The target was an Ig-like domain-containing protein with the sequence: MLRAIDPEDAPPPAPYHVPWHADRRDPAHPLLSNDSAEPLQYVRAYIADETGAPDMESWGHLSPGETRELCLCGCDLDDTTITLAWFRPDDPREYLWSFVL

The starting design was a 90-residue minibinder: SNYYNGMEFVQAFEYEFKGKKFVLEVYSQIPEQTKKKRKLLQVLVVKGSPVDDEIINNLKELLAKALGYKEIYPLVLIGKHGWIILRAKN

Modelled complex:
């Protein structure tokens, strides 16, 4: 059973701008930077396609301006989706952002 | 705007399967750089039991019907507390 909830009973969370900048000039080695003014906590990168179990990298804590690189060598880039997951300081909500190459 | 962390809020649902009850929030995203129509659904489990493959397989069929997609494929489950990422096709 799946039943829609009235927006008044379950309002969506407040808007929040994506804190990530993705440099995809080399799509097999994208660079992800924290482009916000706050640290991002417990950052994980999930690498997924339709055919297998996803891989995961843990990046830990990223201060403003810090960068991480993914190595997607051996991946089918046309079929790969990357999802970043993180927490904000003093906020129990987990945040996601997905991108493709 | 309607965008929440780069995603568009679609709908919240109550979901029940085999006596297990869930509250879900569904978001969507079309990643900006692709010319392919690749729509992602990000389902947050706000309340409920941990999800497993049986739950995901039942839920994806109901979401496809409710949201008007021909097929929905699971991509990744992020934590038992968190998110189900799905690929949707028309």
């Amino acid at each position: 059973m799946l039943r829609a909830i009235d927006p008044e009973d379950a309002p969506p969370p407040a808007p929040y701008h994506v804190p990530w900048h993705a440099d995809r000039r080399d799509p097999a080695h994208p660079l992800l930077s924290n482009d916000s003014a706050e640290p991002l906590q417990y950052v994980r990168a999930y690498i997924a396609d339709e055919t297998g179990a996803p891989d995961m990298e843990s990046w830990g804590h990223l201060s403003p301006g810090e960068t991480r690189e993914l190595c997607l060598c051996g991946c089918d880039l046309d079929d790969t989706t990357i999802t970043l997951a993180w927490f904000r300081p003093d906020d129990p909500r987990e945040y996601l952002w997905s991108f493709v190459l | 705007s309607n965008y929440y962390n780069g995603m568009e809020f679609v709908q919240a649902f109550e979901y029940e399967f085999k006596g297990k009850k869930f509250v879900l929030e569904v978001y969507s995203q079309i990643p900006e750089q692709t010319k392919k129509k690749r729509k992602l659904l990000q389902v947050l489990v706000v309340k409920g039991s941990p999800v497993d493959d049986e739950i995901i397989n039942n839920l994806k069929e109901l979401l496809a019907k409710a949201l008007g997609y021909k097929e929905i494929y699971p991509l990744v489950l992020i934590g038992k507390h968190g998110w189900i990422i799905l690929r949707a096709k028309n």

The site comprised the target's N-terminal strand (Met1 to Ala4), the proline-rich loop after it, and a sheet surface bearing Tyr46, Thr83, Leu96 and Ser98, bordered by the acidic loop residues Glu50 and Asp79. All structures and binding effects were computed rather than measured. Each variant was compared with the incumbent, the best design up to that point.

## Trial 1: Gln29Glu

Gln29Glu, in binder strand 2, was predicted to be deleterious. The glutamine had rested against target Ser98 and hydrogen-bonded to its backbone, whereas glutamate held no stable contact. Glutamate cannot donate a hydrogen bond, which may explain the loss. The starting design remained the incumbent.

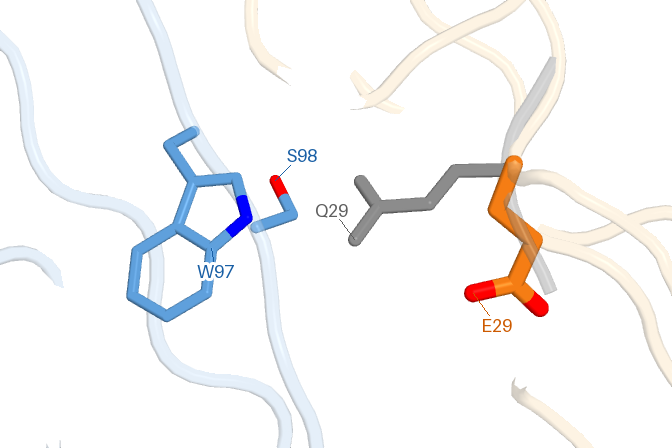
Gln29Glu beside target Trp97 and Ser98, with the old side chain in gray, the new one in orange and target residues in blue. Each close-up shows one of several predicted models, with close polar atoms joined by dashes; the text goes by what most predictions agree on, which may be fewer bonds.

## Trial 2: Ile85Leu

Ile85Leu, in strand 5, left predicted binding unchanged. Isoleucine had packed against target Leu96, while leucine only grazed target Thr83 and Ser98. That particular packing appeared dispensable when the side chain stayed aliphatic. Ile85 was retained.

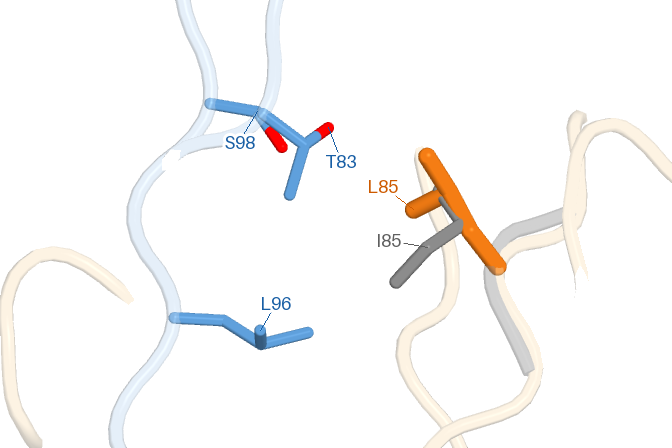
Ile85Leu with target Thr83, Leu96 and Ser98.

## Trial 3: Leu63Tyr

The calculation disfavored Leu63Tyr, in helix 1, and it was dropped. Both side chains contacted target Leu2, so the direct contact did not explain the result. The larger, more polar ring may have fitted this hydrophobic spot less well.

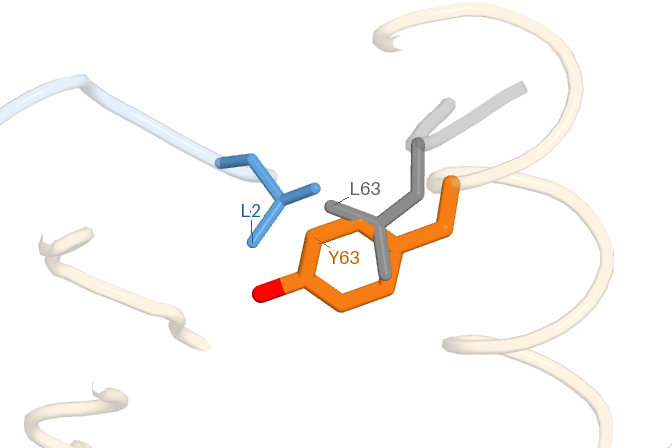
Leu63Tyr next to target Leu2.

## Trial 4: Phe9Val/Ile85Asn

With Phe9Val/Ile85Asn, predicted binding was greatly reduced. Binder Phe9, in strand 1, had lain against target Pro12, and binder Ile85 against target Leu96. The variant could not be placed reliably on the target, so its contacts were unknown. Loss of hydrophobic surface was a plausible cause, but neither replacement could be blamed alone. Both were discarded.

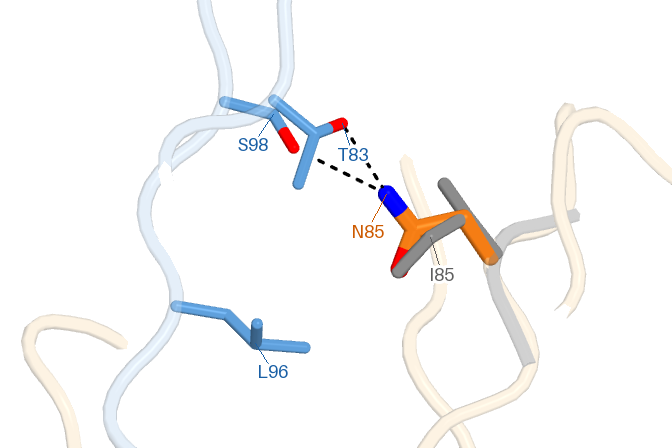
Ile85Asn with target Thr83, Leu96 and Ser98.

## Trial 5: Ile78Val

Ile78Val, in strand 4, was predicted to be neutral. Isoleucine had reached target Tyr46, Thr83 and Leu96, and the shorter valine kept only the Tyr46 contact. The extra reach apparently contributed little, and the incumbent stood.

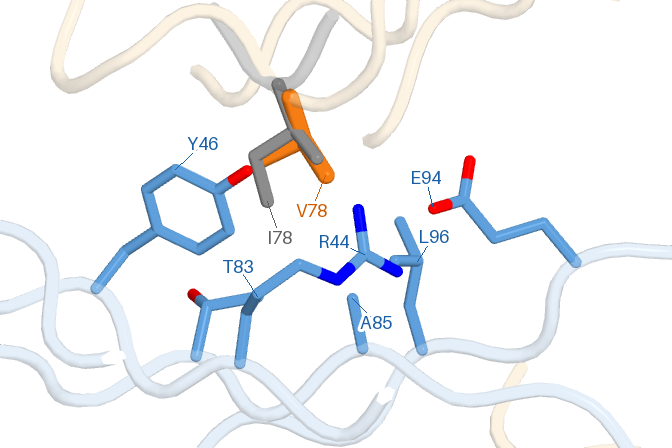
Ile78Val among target Tyr46, Thr83, Leu96 and their neighbors.

## Trial 6: Tyr27Val

Predicted binding was unchanged by Tyr27Val, in strand 2. The ring had leaned on target Pro13, whereas valine made no lasting contact. Either the ring mattered little or new packing elsewhere, including binder Asn5 against target Val18, offset its loss. The replacement was not adopted.

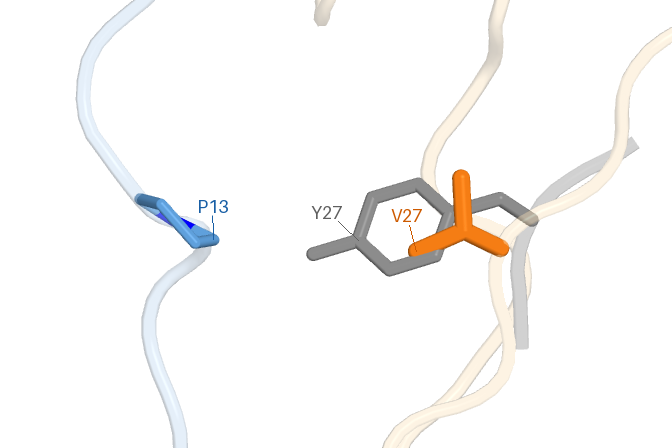
Tyr27Val near target Pro13.

## Trial 7: Trp83Leu

The Trp83Leu variant, altered in strand 5, was predicted to bind worse. Leucine preserved the packing against target Glu94 and Leu96 but lost the hydrogen bond to the Glu94 backbone. This suggested a role for the indole NH, the ring's greater area, or both. Trp83 stayed.

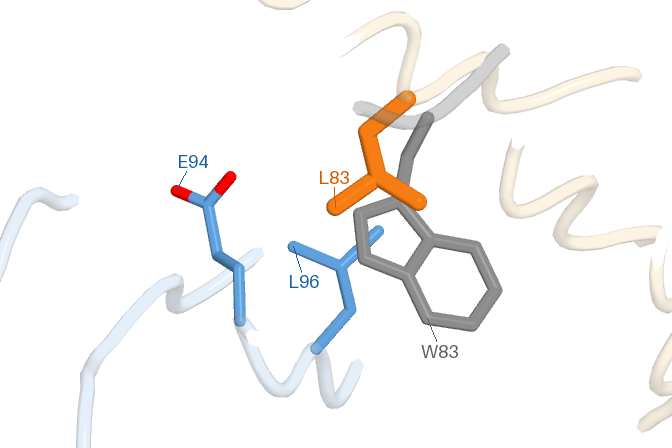
Trp83Leu with target Glu94 and Leu96.

## Trial 8: Lys36Arg

The loop replacement Lys36Arg had no appreciable predicted effect and was not kept. Lysine had only brushed target Asp78, and arginine was similarly marginal at target Asp79. Exchanging one positive side chain for another at the rim probably altered little.

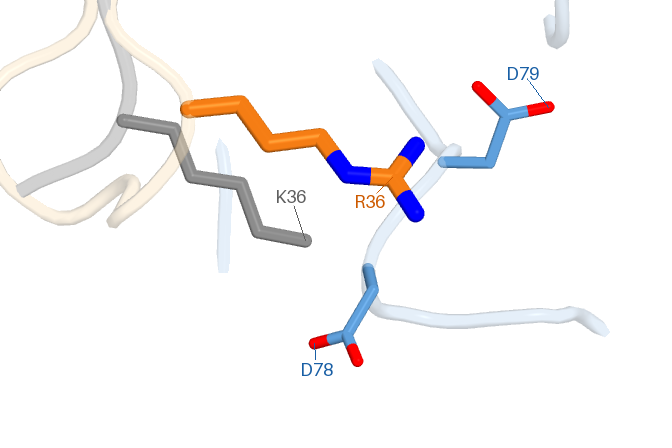
Lys36Arg near target Asp78 and Asp79.

## Trial 9: Gln29Lys/Arg87His

The predicted effect of Gln29Lys/Arg87His was negative. Lys29 lost the glutamine's hold on target Ser98. In strand 5, His87 still touched target Glu50 but lacked arginine's salt bridges to target Glu50 and Asp79, as expected of a shorter, mostly uncharged residue. Either loss could have been responsible, and the pair was rejected.

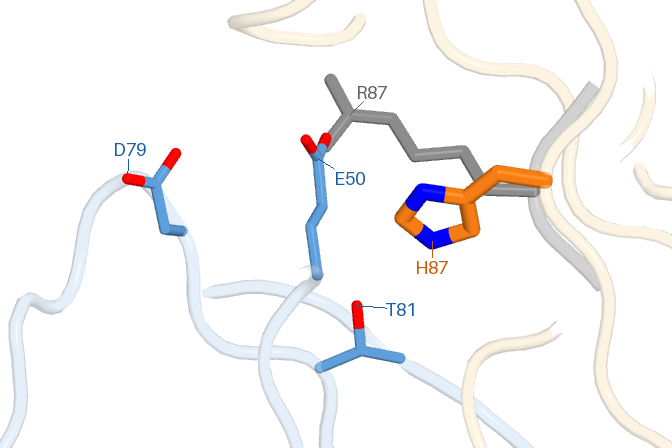
Arg87His with target Glu50, Asp79 and Thr81.

## Trial 10: Ile78Asn

Ile78Asn was predicted to be beneficial and entered the incumbent. Asparagine gave up contact with target Thr83 and Leu96 but stayed against target Tyr46 and hydrogen-bonded to it. Binder Trp83 also gained packing with that tyrosine and a hydrogen bond to target Glu94. An amide suits a tyrosine hydroxyl, although the gain may have depended on the surrounding adjustments.

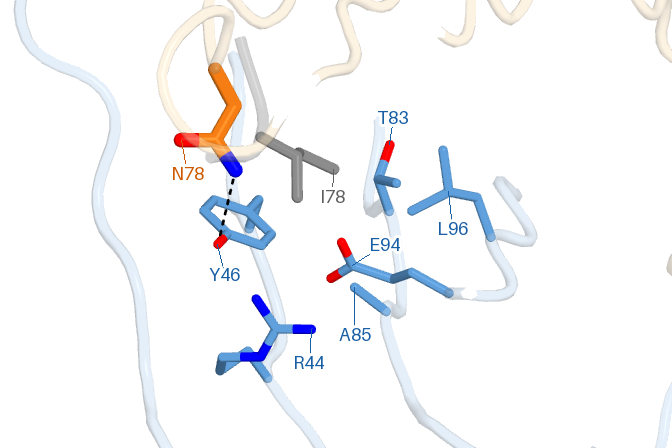
Ile78Asn among target Tyr46, Thr83, Glu94 and Leu96.

## Trial 11: Glu14Trp/Val23Asn

The calculation was indifferent to Glu14Trp/Val23Asn. In strand 1, Trp14 forfeited the salt bridge to target Arg3 but kept the backbone pairing with it and lay against target Met1, Arg3 and Ile5. Position 23, in strand 2, only skimmed target Ile5 in either form. Added packing may have balanced the lost charge pair. Neither replacement was kept.

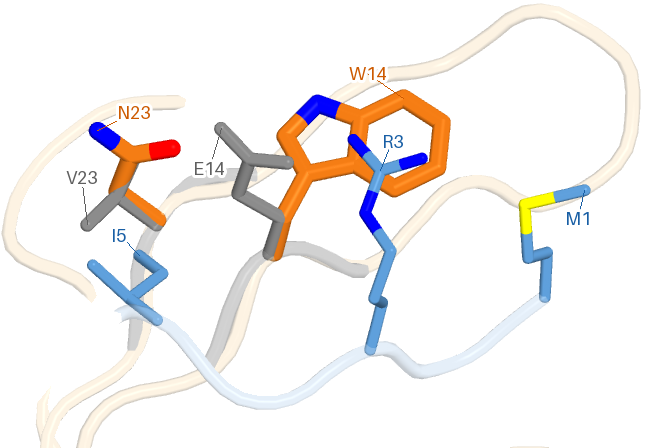
Glu14Trp/Val23Asn alongside target Met1, Arg3 and Ile5.

## Trial 12: Glu16Trp

Glu16Trp, in strand 1, was predicted to be neutral and was set aside. The backbone hydrogen bond to target Met1 persisted, and tryptophan added packing against that residue. This position seemed to act mainly through strand pairing, which either side chain allowed.

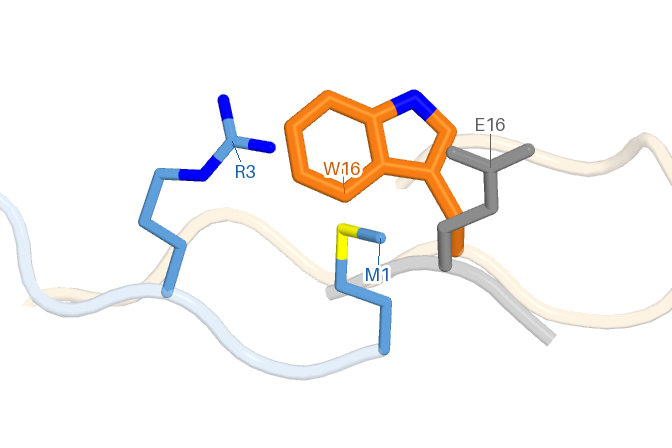
Glu16Trp beside target Met1 and Arg3.

## Trial 13: Tyr73Val

Predicted binding was improved by Tyr73Val, in strand 4, which was carried forward. Tyrosine had made no persistent contact, whereas valine settled against target Glu50. Binder Leu40 and Val76 gained packing with target Thr81 and Pro54, respectively, and binder Arg87 bonded to the backbone of target Asp79. A compact, strand-favoring residue may have let this side of the sheet sit closer, even as contacts with target Pro12 and Pro13 lapsed.

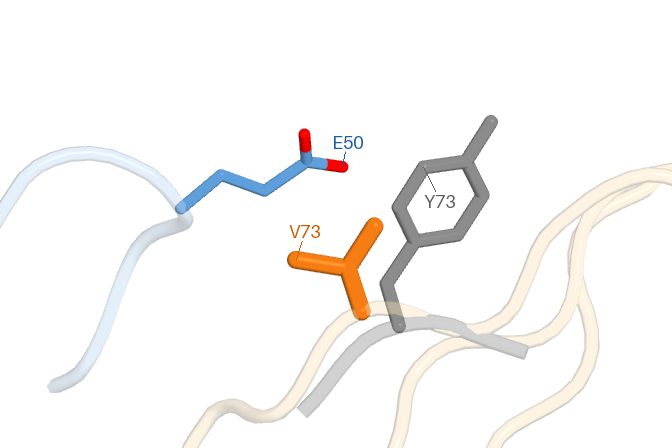
Tyr73Val next to target Glu50.

## Trial 14: Asn78Ile

The reversion Asn78Ile left predicted binding about the same. Isoleucine exchanged the hydrogen bond to target Tyr46 for packing against target Tyr46 and Leu96. Asparagine's earlier advantage thus appeared to depend on context, since it was not evident with binder Val73 present. The incumbent kept Asn78.

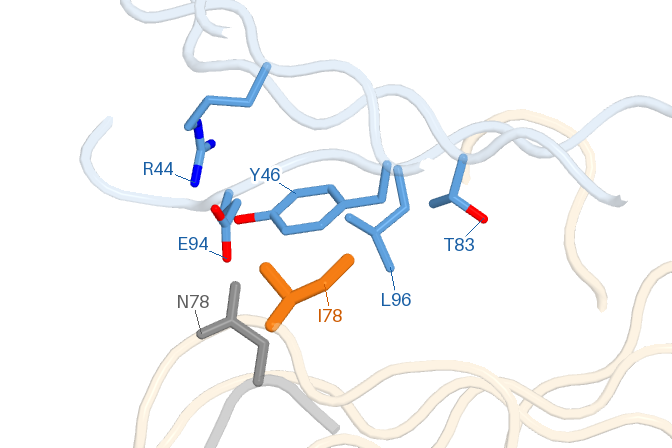
Asn78Ile among target Tyr46, Thr83, Leu96 and their neighbors.

## Trial 15: Arg38Tyr/Lys89Arg

Arg38Tyr/Lys89Arg was favored by the calculation and became the incumbent. Loop residue 38 lost its salt bridge to target Asp79, and the tyrosine only grazed target Thr81 and Val100. In strand 5, Arg89 maintained lysine's salt bridge to target Glu50. Elsewhere, binder Tyr4 and Asn5 gained packing against target aromatic residues. Arginine's guanidinium may have paired better with the glutamate, but the two replacements were not tested separately.

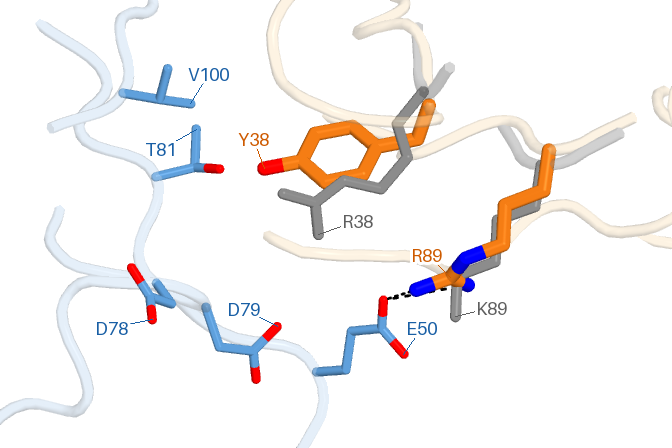
Arg38Tyr/Lys89Arg with target Glu50, Asp79, Thr81 and Val100.

## Trial 16: Tyr38Ala

Tyr38Ala was predicted to bind about as well as the incumbent, which kept Tyr38. Alanine lost the faint contacts with target Thr81 and Val100. The ring was therefore unlikely to explain the preceding gain, leaving the removal of Arg38, the introduction of Arg89, or both.

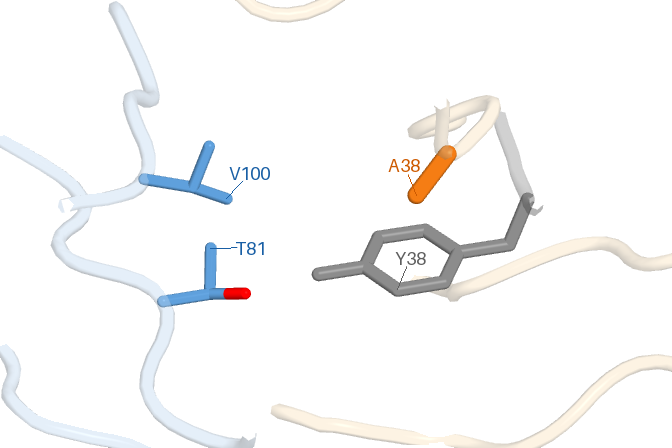
Tyr38Ala near target Thr81 and Val100.

## Trial 17: Glu32Trp

The loop replacement Glu32Trp reduced predicted binding and was discarded. Glutamate had lightly touched target Trp97 and Phe99, while tryptophan found no stable partner. Binder Tyr4 lost packing with target Arg93 and Tyr95, as did binder Asn5 with target Trp86. The local contacts explained little, though the bulky ring may have shifted the pose.

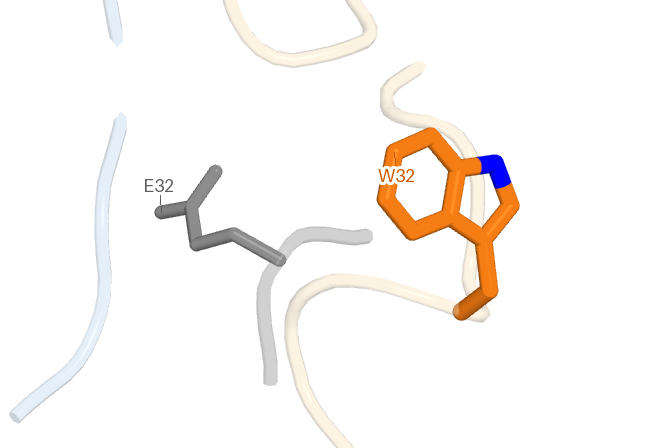
Glu32Trp, with the previous binder superimposed on the new pose and no target residue near enough to draw.

## The final design and the site's preferences

The best design overall carried Arg38Tyr/Tyr73Val/Ile78Asn/Lys89Arg and was predicted to bind far better than the start: SNYYNGMEFVQAFEYEFKGKKFVLEVYSQIPEQTKKKYKLLQVLVVKGSPVDDEIINNLKELLAKALGYKEIVPLVLNGKHGWIILRARN

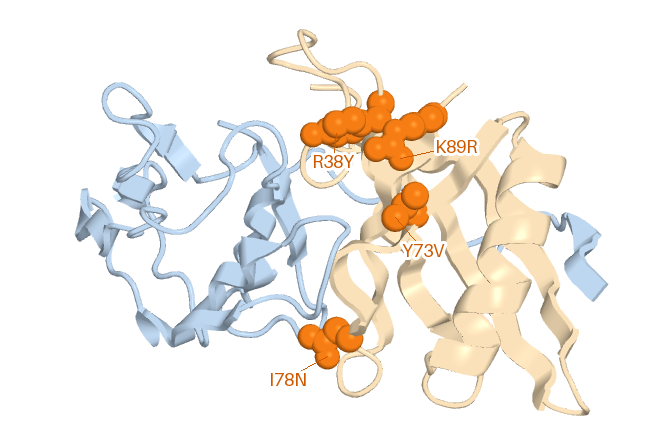
The final complex, with the target in pale blue, the binder in pale orange and the side chains that differ from the start as orange spheres.

The predictions favored a binder whose first strand paired, through the backbone of residues 12, 14 and 16, with target Ile5, Arg3 and Met1. Binder Phe13, Tyr15, Leu62 and Leu63 gathered around target Leu2, with leucine preferred over tyrosine at 63.

Across the target's sheet, they favored side chains that both packed and donated hydrogen bonds: binder Gln29 at target Ser98, and binder Trp83 at target Glu94 and Leu96. Binder position 78, facing target Tyr46, accepted asparagine or a branched aliphatic residue, with asparagine ahead in only one background. Position 85 accepted isoleucine or leucine. At target Glu50 and Asp79, the favored arrangement combined a compact binder Val73 with arginines at 87 and 89, although neither arginine's contribution was isolated.

The predictions argued against glutamate at binder position 29, leucine at 83 and large aromatic rings at 32 or 63, as well as the pairs Gln29Lys/Arg87His and, most strongly, Phe9Val/Ile85Asn. The single replacements tried at binder positions 16, 27, 36 and 38 made little difference to predicted binding.